The target was an MPN domain-containing protein from Nitrospirota, possibly just one domain of the full protein. The site in question spanned helices, strands and loops on its surface.

Target sequence: MLNIKRSDFEVILAHCRSGLPNEACGMLGGRNGSVEKVYPMRNAKPGPDYYEMDAEEQFRVMKDIRESGFELIGLFHSHPTGQAYPSSVDIAQAYWPGTELPNYPDAVYMIVSLMDRARPVARGFSIEEGRVQEVKLSVI

Starting nanobody (VHH): QLQLVESGGGLVQAGGSLRLSCTASGSGFNMGWFRQGPGKEREFVAVIFYYDGRKYYVDSVKGRFTISRDNAKNTLYLQMNSLKSEDTAVYYCAAQRTSTSLPLYWGKGTRVTVSS

The two are predicted to dock like this:
Amino acid sequence: MLNIKRSDFEVILAHCRSGLPNEACGMLGGRNGSVEKVYPMRNAKPGPDYYEMDAEEQFRVMKDIRESGFELIGLFHSHPTGQAYPSSVDIAQAYWPGTELPNYPDAVYMIVSLMDRARPVARGFSIEEGRVQEVKLSVI
Amino acid sequence: QLQLVESGGGLVQAGGSLRLSCTASGSGFNMGWFRQGPGKEREFVAVIFYYDGRKYYVDSVKGRFTISRDNAKNTLYLQMNSLKSEDTAVYYCAAQRTSTSLPLYWGKGTRVTVSS
Repeated sequence: MLNIKRSDFEVILAHCRSGLPNEACGMLGGRNGSVEKVYPMRNAKPGPDYYEMDAEEQFRVMKDIRESGFELIGLFHSHPTGQAYPSSVDIAQAYWPGTELPNYPDAVYMIVSLMDRARPVARGFSIEEGRVQEVKLSVI
Repeated sequence: QLQLVESGGGLVQAGGSLRLSCTASGSGFNMGWFRQGPGKEREFVAVIFYYDGRKYYVDSVKGRFTISRDNAKNTLYLQMNSLKSEDTAVYYCAAQRTSTSLPLYWGKGTRVTVSS
């Protein structure tokens, strides 16, 4: 379960909309499944069906998460024309290639679908041990 | 556009040691080693993760190989001790951008031959 304040969820949605027609991405810092800080991030390779977090920005964000006493508890990205479900590429990128070693242990992958611009859909997933399992998002 | 250049391969007797290096033209990557022995598929050897420095090894090299990284030089290392003939392979440096859907980058490889 991933708990998100309404104000933080609105930041995520606004960032995802601002990236259209391209995918947007970012990171979520927090504790015990509760999001404490949203890190909207630049898509360093803009495209409608892929994204790349800027490496130096990601390093800086990870440092800020640690220094704030938080953990990386989630990552998010948008699907401008697709469903709120991880693609085969998203699933593959959750692991070091040729292994089931998670790149981000215990992190929730939030996918924001903008297929219907008026009604965004957000869903969370665990991608570990060769499985994709939905994780409940609780907007409070 | 990431470039990966391996070095340090060579001929070594069983029980000996080698240190492989891989210099990257950029930072911000999970980095690791794969190898391809004669007539075999390319296999995972070791990885070091970018953001927390976690290390993982294939079982056949645990206790003998050590992966490490010098971030100031963008250089990945593989210290290989107690080498066996089955370690004979072309060793490839590999890099994966963190939090991306883009493909893995590969070096050209460096040959390691372990003689009995």

Numbering runs sequentially along each chain rather than following an antibody scheme, and mutations always refer to the binder. All structures and outcomes were computed, and none was checked by experiment.

## Design 1: F49R/S101I

The starting nanobody could not be placed reliably on the target, so F49 and S101 had no assignable contacts. Relative to that sequence, F49R/S101I made the predicted interaction weaker. Placement remained uncertain, leaving no structural explanation, and both mutations were dropped.

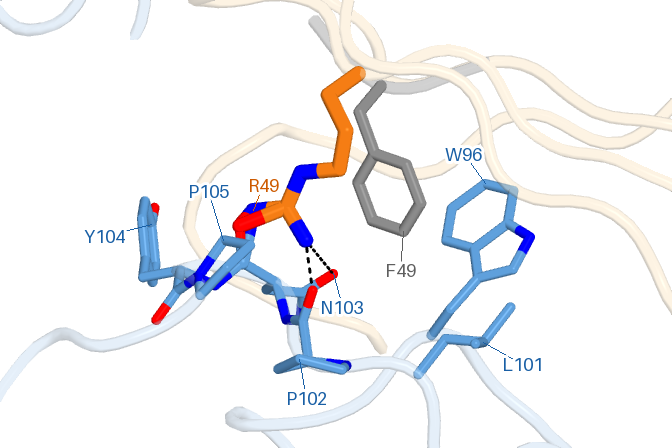
F49R near target W96 and L101 to P105, with the old side chain gray, the new one orange and target residues blue. Throughout, dashed lines are the polar contacts of just the one model drawn; the discussion ignores those that don't recur across predictions.

## Design 2: P103S

Binder P103 likewise had no known partners. With P103S present, the modelled hold on the target tightened greatly, and this became the parent sequence. The serine only grazed target P97, so the benefit may have come from freeing the loop of proline's backbone constraint.

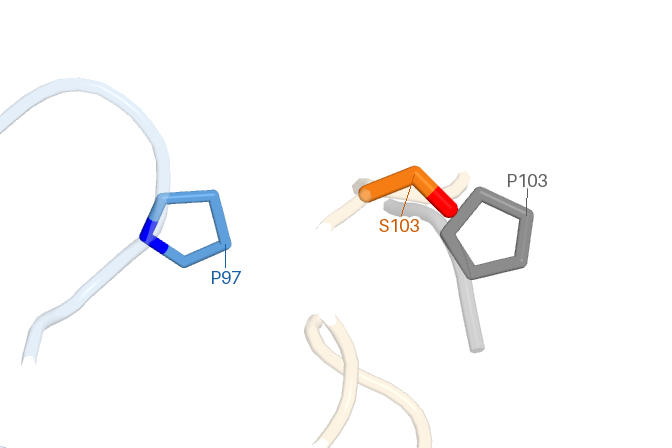
P103S beside target P97, with the old binder laid onto the new pose.

## Design 3: L104F

Binder L104 rested against target W96 and P97. In predicted binding, the L104F variant was impaired, and it was discarded. Phenylalanine kept target P97 but lost W96, while binder Y51 lost target L72. The rigid ring probably fitted this spot less well than leucine.

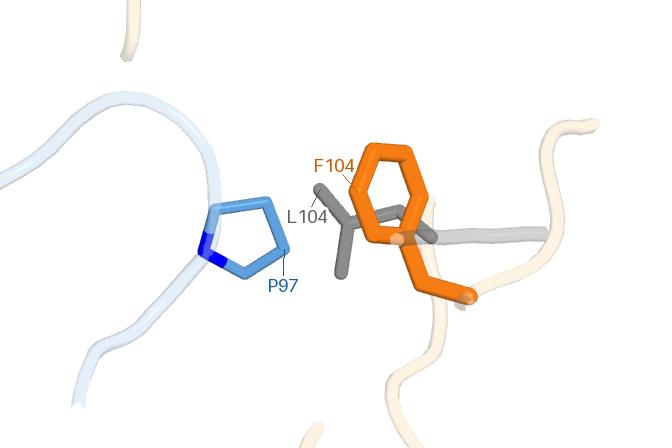
L104F beside target P97, with the old binder superposed on the new pose.

## Design 4: Y50R/R54S

Binder Y50 touched target F59, while R54 lay against target P105 and hydrogen-bonded to the backbone of P102 and N103. Compared with the parent sequence, Y50R/R54S made the computed interaction far weaker and was rejected. R50 still reached target F59, but S54 had no lasting contact. Either the lost hydrogen bonds or a charge beside a hydrophobic ring could have been responsible.

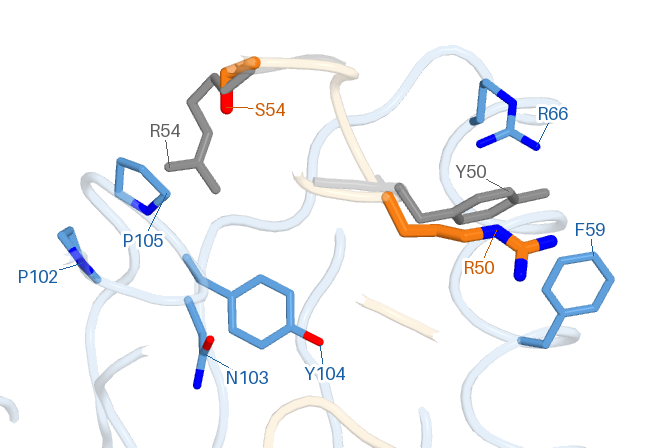
Y50R/R54S with target F59, R66 and P102 to P105.

## Design 5: Q96I/L104V

Binder Q96 and L104 both contacted target W96 and P97. With Q96I/L104V, the predicted grip loosened sharply, so neither was kept. I96 retained both partners, but the shorter V104 missed target W96, and binder Y51 and R54 lost their hydrogen bonds to the target backbone. Valine's limited reach was a plausible cause, though not an isolated one.

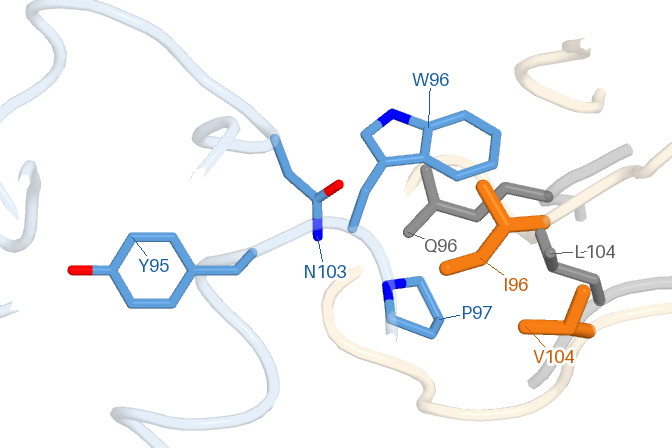
Q96I/L104V with target Y95, W96, P97 and N103.

## Design 6: Y50W/Y51F

Binder Y50 sat on target F59, and binder Y51 met target M62, L72 and Y104, hydrogen-bonding to the L72 backbone. Binding was predicted to improve in the Y50W/Y51F variant, and both mutations were carried forward. W50 covered target F59, M62 and R66, while F51 touched target M62, I65, R66, E71 and L72. Broader packing along the helix apparently outweighed the lost hydrogen bond.

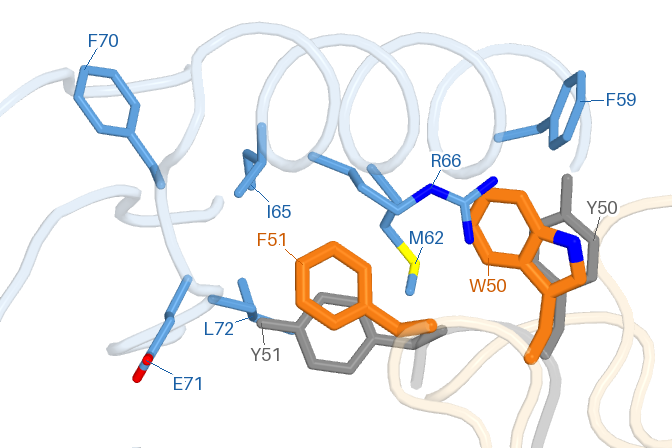
Y50W/Y51F with target F59, M62, I65, R66, E71 and L72.

## Design 7: S27I/S103L

Binder S27 and S103 only brushed target F59 and P97, respectively. S27I/S103L left the modelled interaction about as strong as before, and the parent sequence stood. I27 packed against target E56 and F59, while L103 had no stable partner. Unless the effects cancelled, this suggested that position 103 did not specifically need serine.

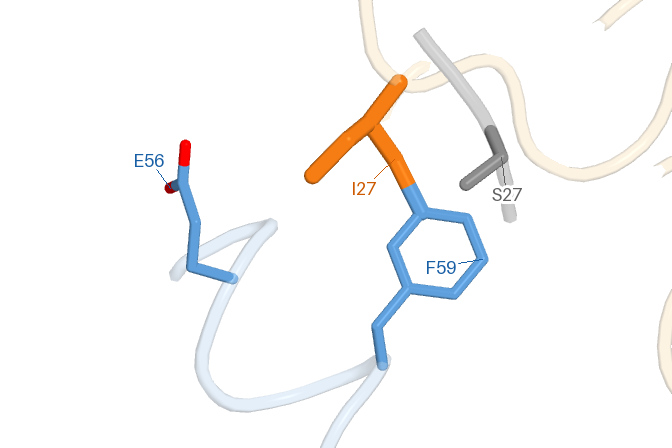
S27I with target E56 and F59, the old binder overlaid on the new pose.

## Design 8: G28T/F29L

Binder G28 skimmed target F59, and F29 made no consistent contact. Once G28T/F29L was in place, the predicted hold tightened, and the pair joined the parent sequence. T28 remained peripheral, but L29 settled against target Q58, F59 and M62. Binder N30 gained a hydrogen bond to target N103, as did the W50 backbone to target R66. Leucine's fit against the helix was the likelier cause, although neither mutation was tested alone.

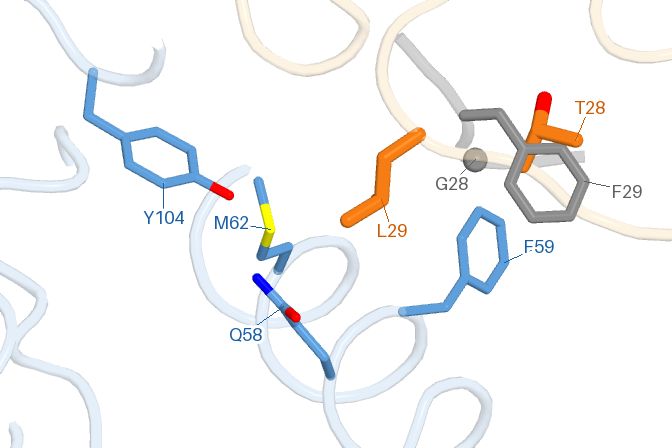
G28T/F29L with target Q58, F59, M62 and Y104.

## Design 9: G32T/L104V

Binder G32 scarcely reached target W96, while L104 contacted both W96 and P97. For computed binding, the G32T/L104V variant was badly impaired and went no further. T32 packed against and hydrogen-bonded to target W96, but binder V104 and V47 both lost that ring. The new bond seemingly could not make up for the disrupted hydrophobic packing.

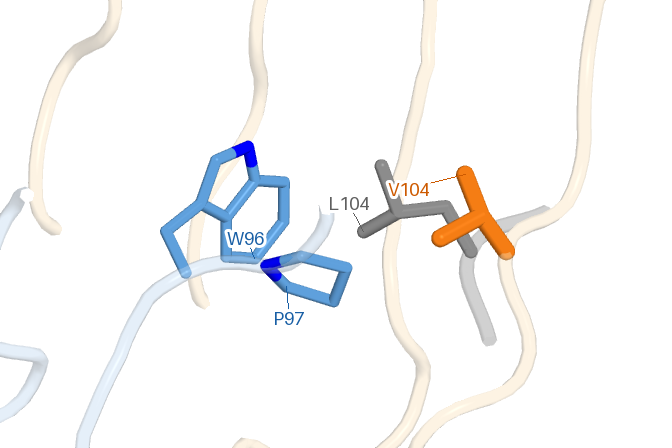
L104V with target W96 and P97.

## Design 10: S27W/Y56W

Binder S27 now lay against target F59, and Y56 against target L101. S27W/Y56W made the predicted interaction neither clearly stronger nor weaker, and was not adopted. W27 added target A55 and E56, and W56 kept target L101. Binder R97 lost its salt bridge to target E56, perhaps offsetting the extra packing.

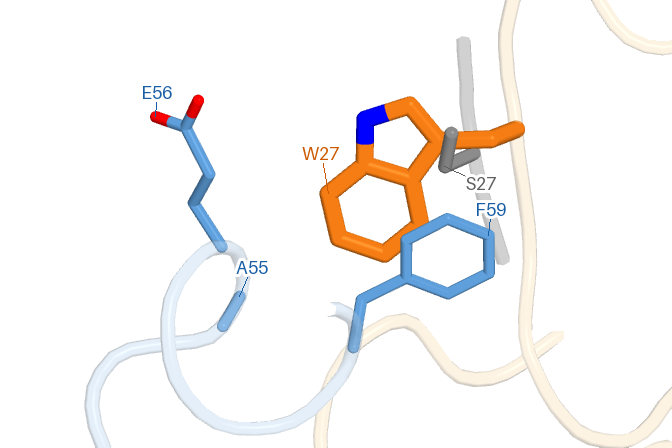
S27W with target A55, E56 and F59.

## Design 11: R54Y/T98S

Binder R54 touched target P105, and T98 touched target A55. With R54Y/T98S, the modelled hold loosened, so the parent sequence was retained. S98 added hydrogen bonds to target Q58 and the M53 backbone, but Y54 found no steady partner. As in design 4, removing the arginine may have been the costly part.

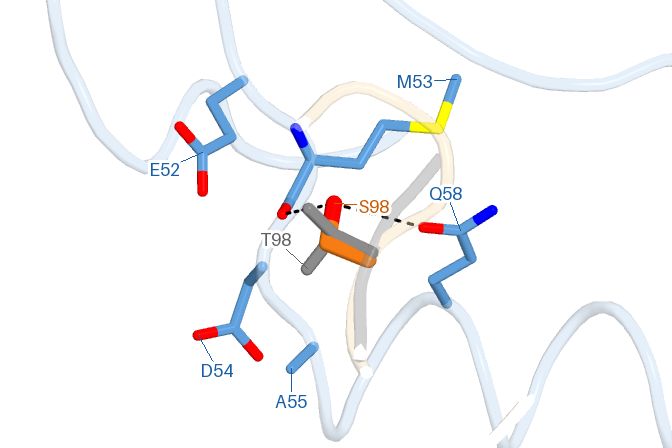
T98S with target E52 to A55 and Q58.

## Design 12: F51Y/L104D

Binder F51 contacted target M62, I65, R66, E71 and L72, and L104 leaned on target W96 and P97. Predicted binding was much poorer for F51Y/L104D, which was dropped. Binder Y51 hydrogen-bonded to target R66 and the F70 backbone but lost E71 and L72, and D104 disengaged. A carboxylate was probably ill suited to the nonpolar tryptophan and proline, though the tyrosine may have contributed.

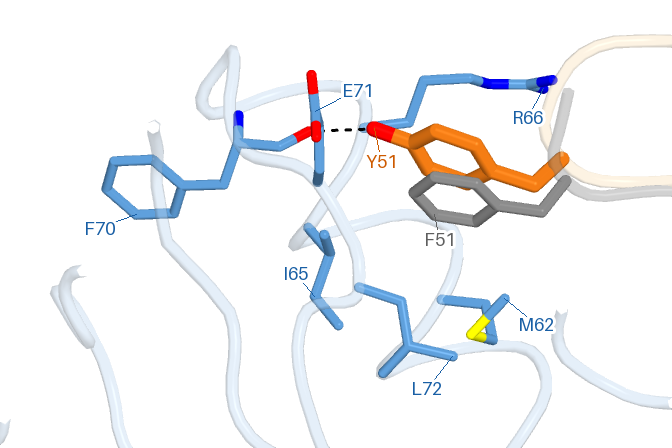
F51Y with target M62, I65, R66 and F70 to L72.

## Design 13: T100R

Binder T100 nestled against target Y51, E52 and M53, hydrogen-bonding to the M53 backbone and, through its own backbone, to Q93. Relative to the parent sequence, T100R weakened the computed interaction and was set aside. Arginine formed a salt bridge with target D90 and another bond to Q93, but gave up E52 and M53. Threonine's close fit seemed to be worth more than the charge pair.

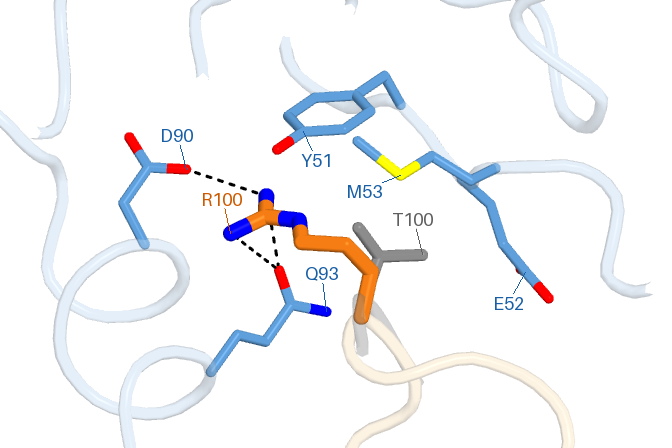
T100R with target Y51, E52, M53, D90 and Q93.

## Design 14: F49L/Y56D

Binder F49 lay on target P102 and N103, and Y56 on target L101. With F49L/Y56D present, the predicted grip held roughly steady, and the parent sequence stayed. L49 shifted to target P105, and D56 only grazed target L101, suggesting that neither aromatic ring was essential.

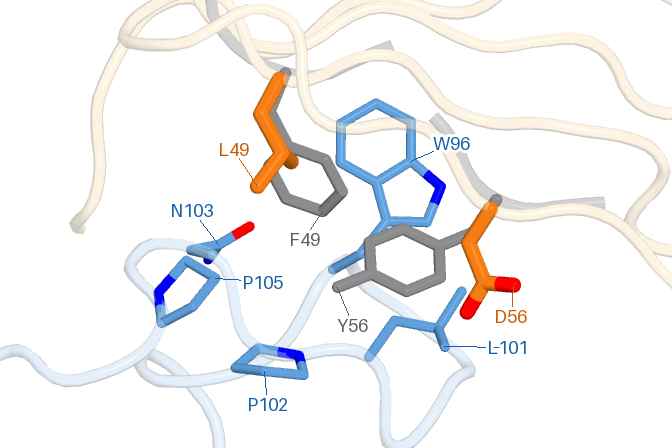
F49L/Y56D with target W96, L101, P102, N103 and P105.

## Design 15: T100D/L102H

Binder T100 engaged target Y51 to M53 and Q93, while L102 covered target A92 and Q93. In modelled binding, the T100D/L102H variant was impaired, and it was not kept. D100 hydrogen-bonded to target Q93 but lost M53 and sat near the negative E52, while H102 made only glancing contacts. Charge repulsion and poorer packing were both plausible causes.

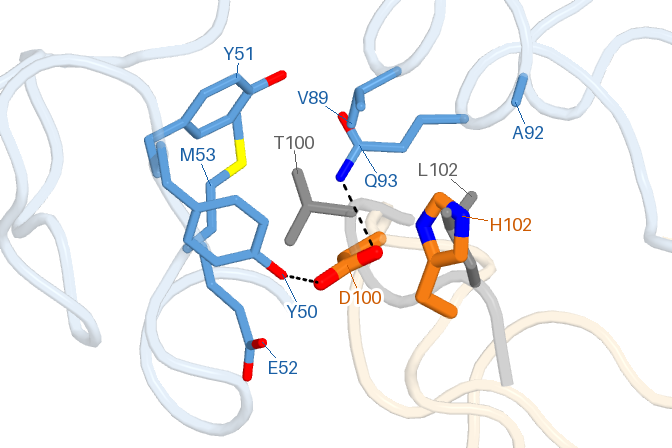
T100D/L102H with target Y51, E52, M53, V89, A92 and Q93.

## Design 16: W50P/S99T

Binder W50 spanned target F59, M62, K63 and R66, while S99 hydrogen-bonded to target Q58 and touched Y104. W50P/S99T made the predicted interaction weaker than that of the parent sequence and was rejected. Binder T99 added a bond to target Y104 and packing with N103, but P50 had no persistent contact. Losing the indole probably outweighed those gains.

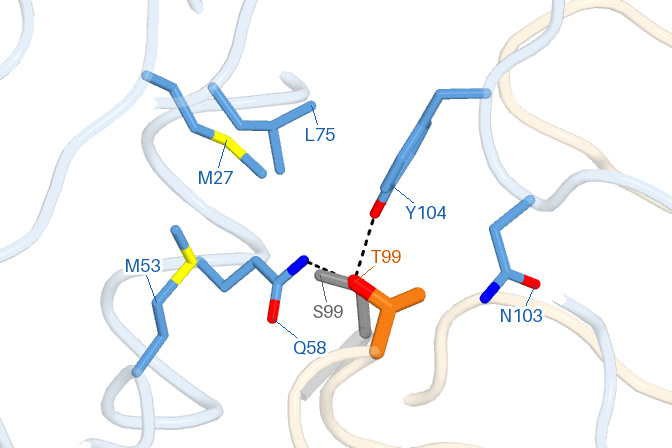
S99T with target M27, M53, Q58, L75, N103 and Y104.

## Design 17: W50V/T98L

Binder W50 covered the same helix face, and T98 touched target A55. Given W50V/T98L, the computed hold loosened greatly, and both were discarded. V50 reached only target F59, L98 moved to target E52, and binder L29 and F51 lost some of their helix contacts. Tryptophan may have supported its neighbours' packing, though T98L could have shared the blame.

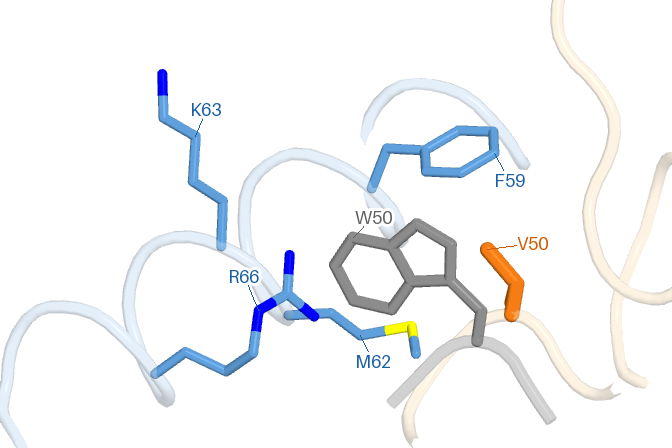
W50V with target F59, M62, K63 and R66.

## What the predictions favored

The best sequence was design 8, carrying G28T/F29L/Y50W/Y51F/P103S. It had a confidently modelled interface and was predicted to bind far better than the start.

Final sequence: QLQLVESGGGLVQAGGSLRLSCTASGSTLNMGWFRQGPGKEREFVAVIFWFDGRKYYVDSVKGRFTISRDNAKNTLYLQMNSLKSEDTAVYYCAAQRTSTSLSLYWGKGTRVTVSS

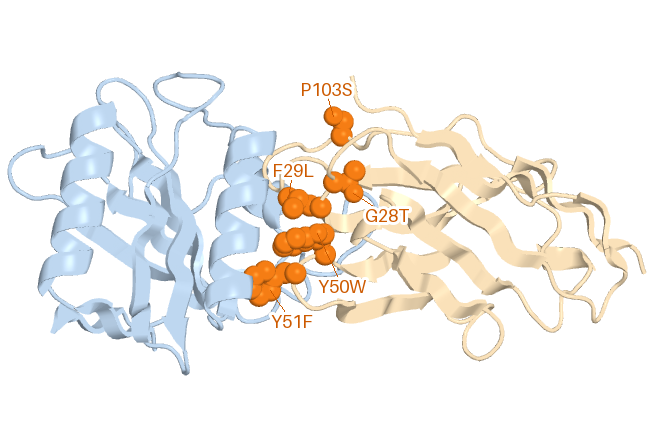
The final complex, with the target pale blue, the binder pale orange and side chains that differ from the start as orange spheres.

The predictions favored hydrophobic coverage of the target helix from Q58 to R66, supplied by leucine at binder position 29, tryptophan at 50 and phenylalanine at 51. Target W96 and P97 were best served by leucine at binder 104. Elsewhere on the binder, the preference was for a compact hydrogen-bonding threonine at 100, probably arginine at 54, and a replacement for proline at 103, such as serine. Positions 27, 49 and 56 appeared more tolerant.

Single mutations argued against phenylalanine at 104 and arginine at 100. Paired mutations argued, less directly, against shrinking 50 or 104 and against aspartate at 100 or 104. New hydrogen bonds and salt bridges did not rescue predicted binding when the packing at these positions was lost.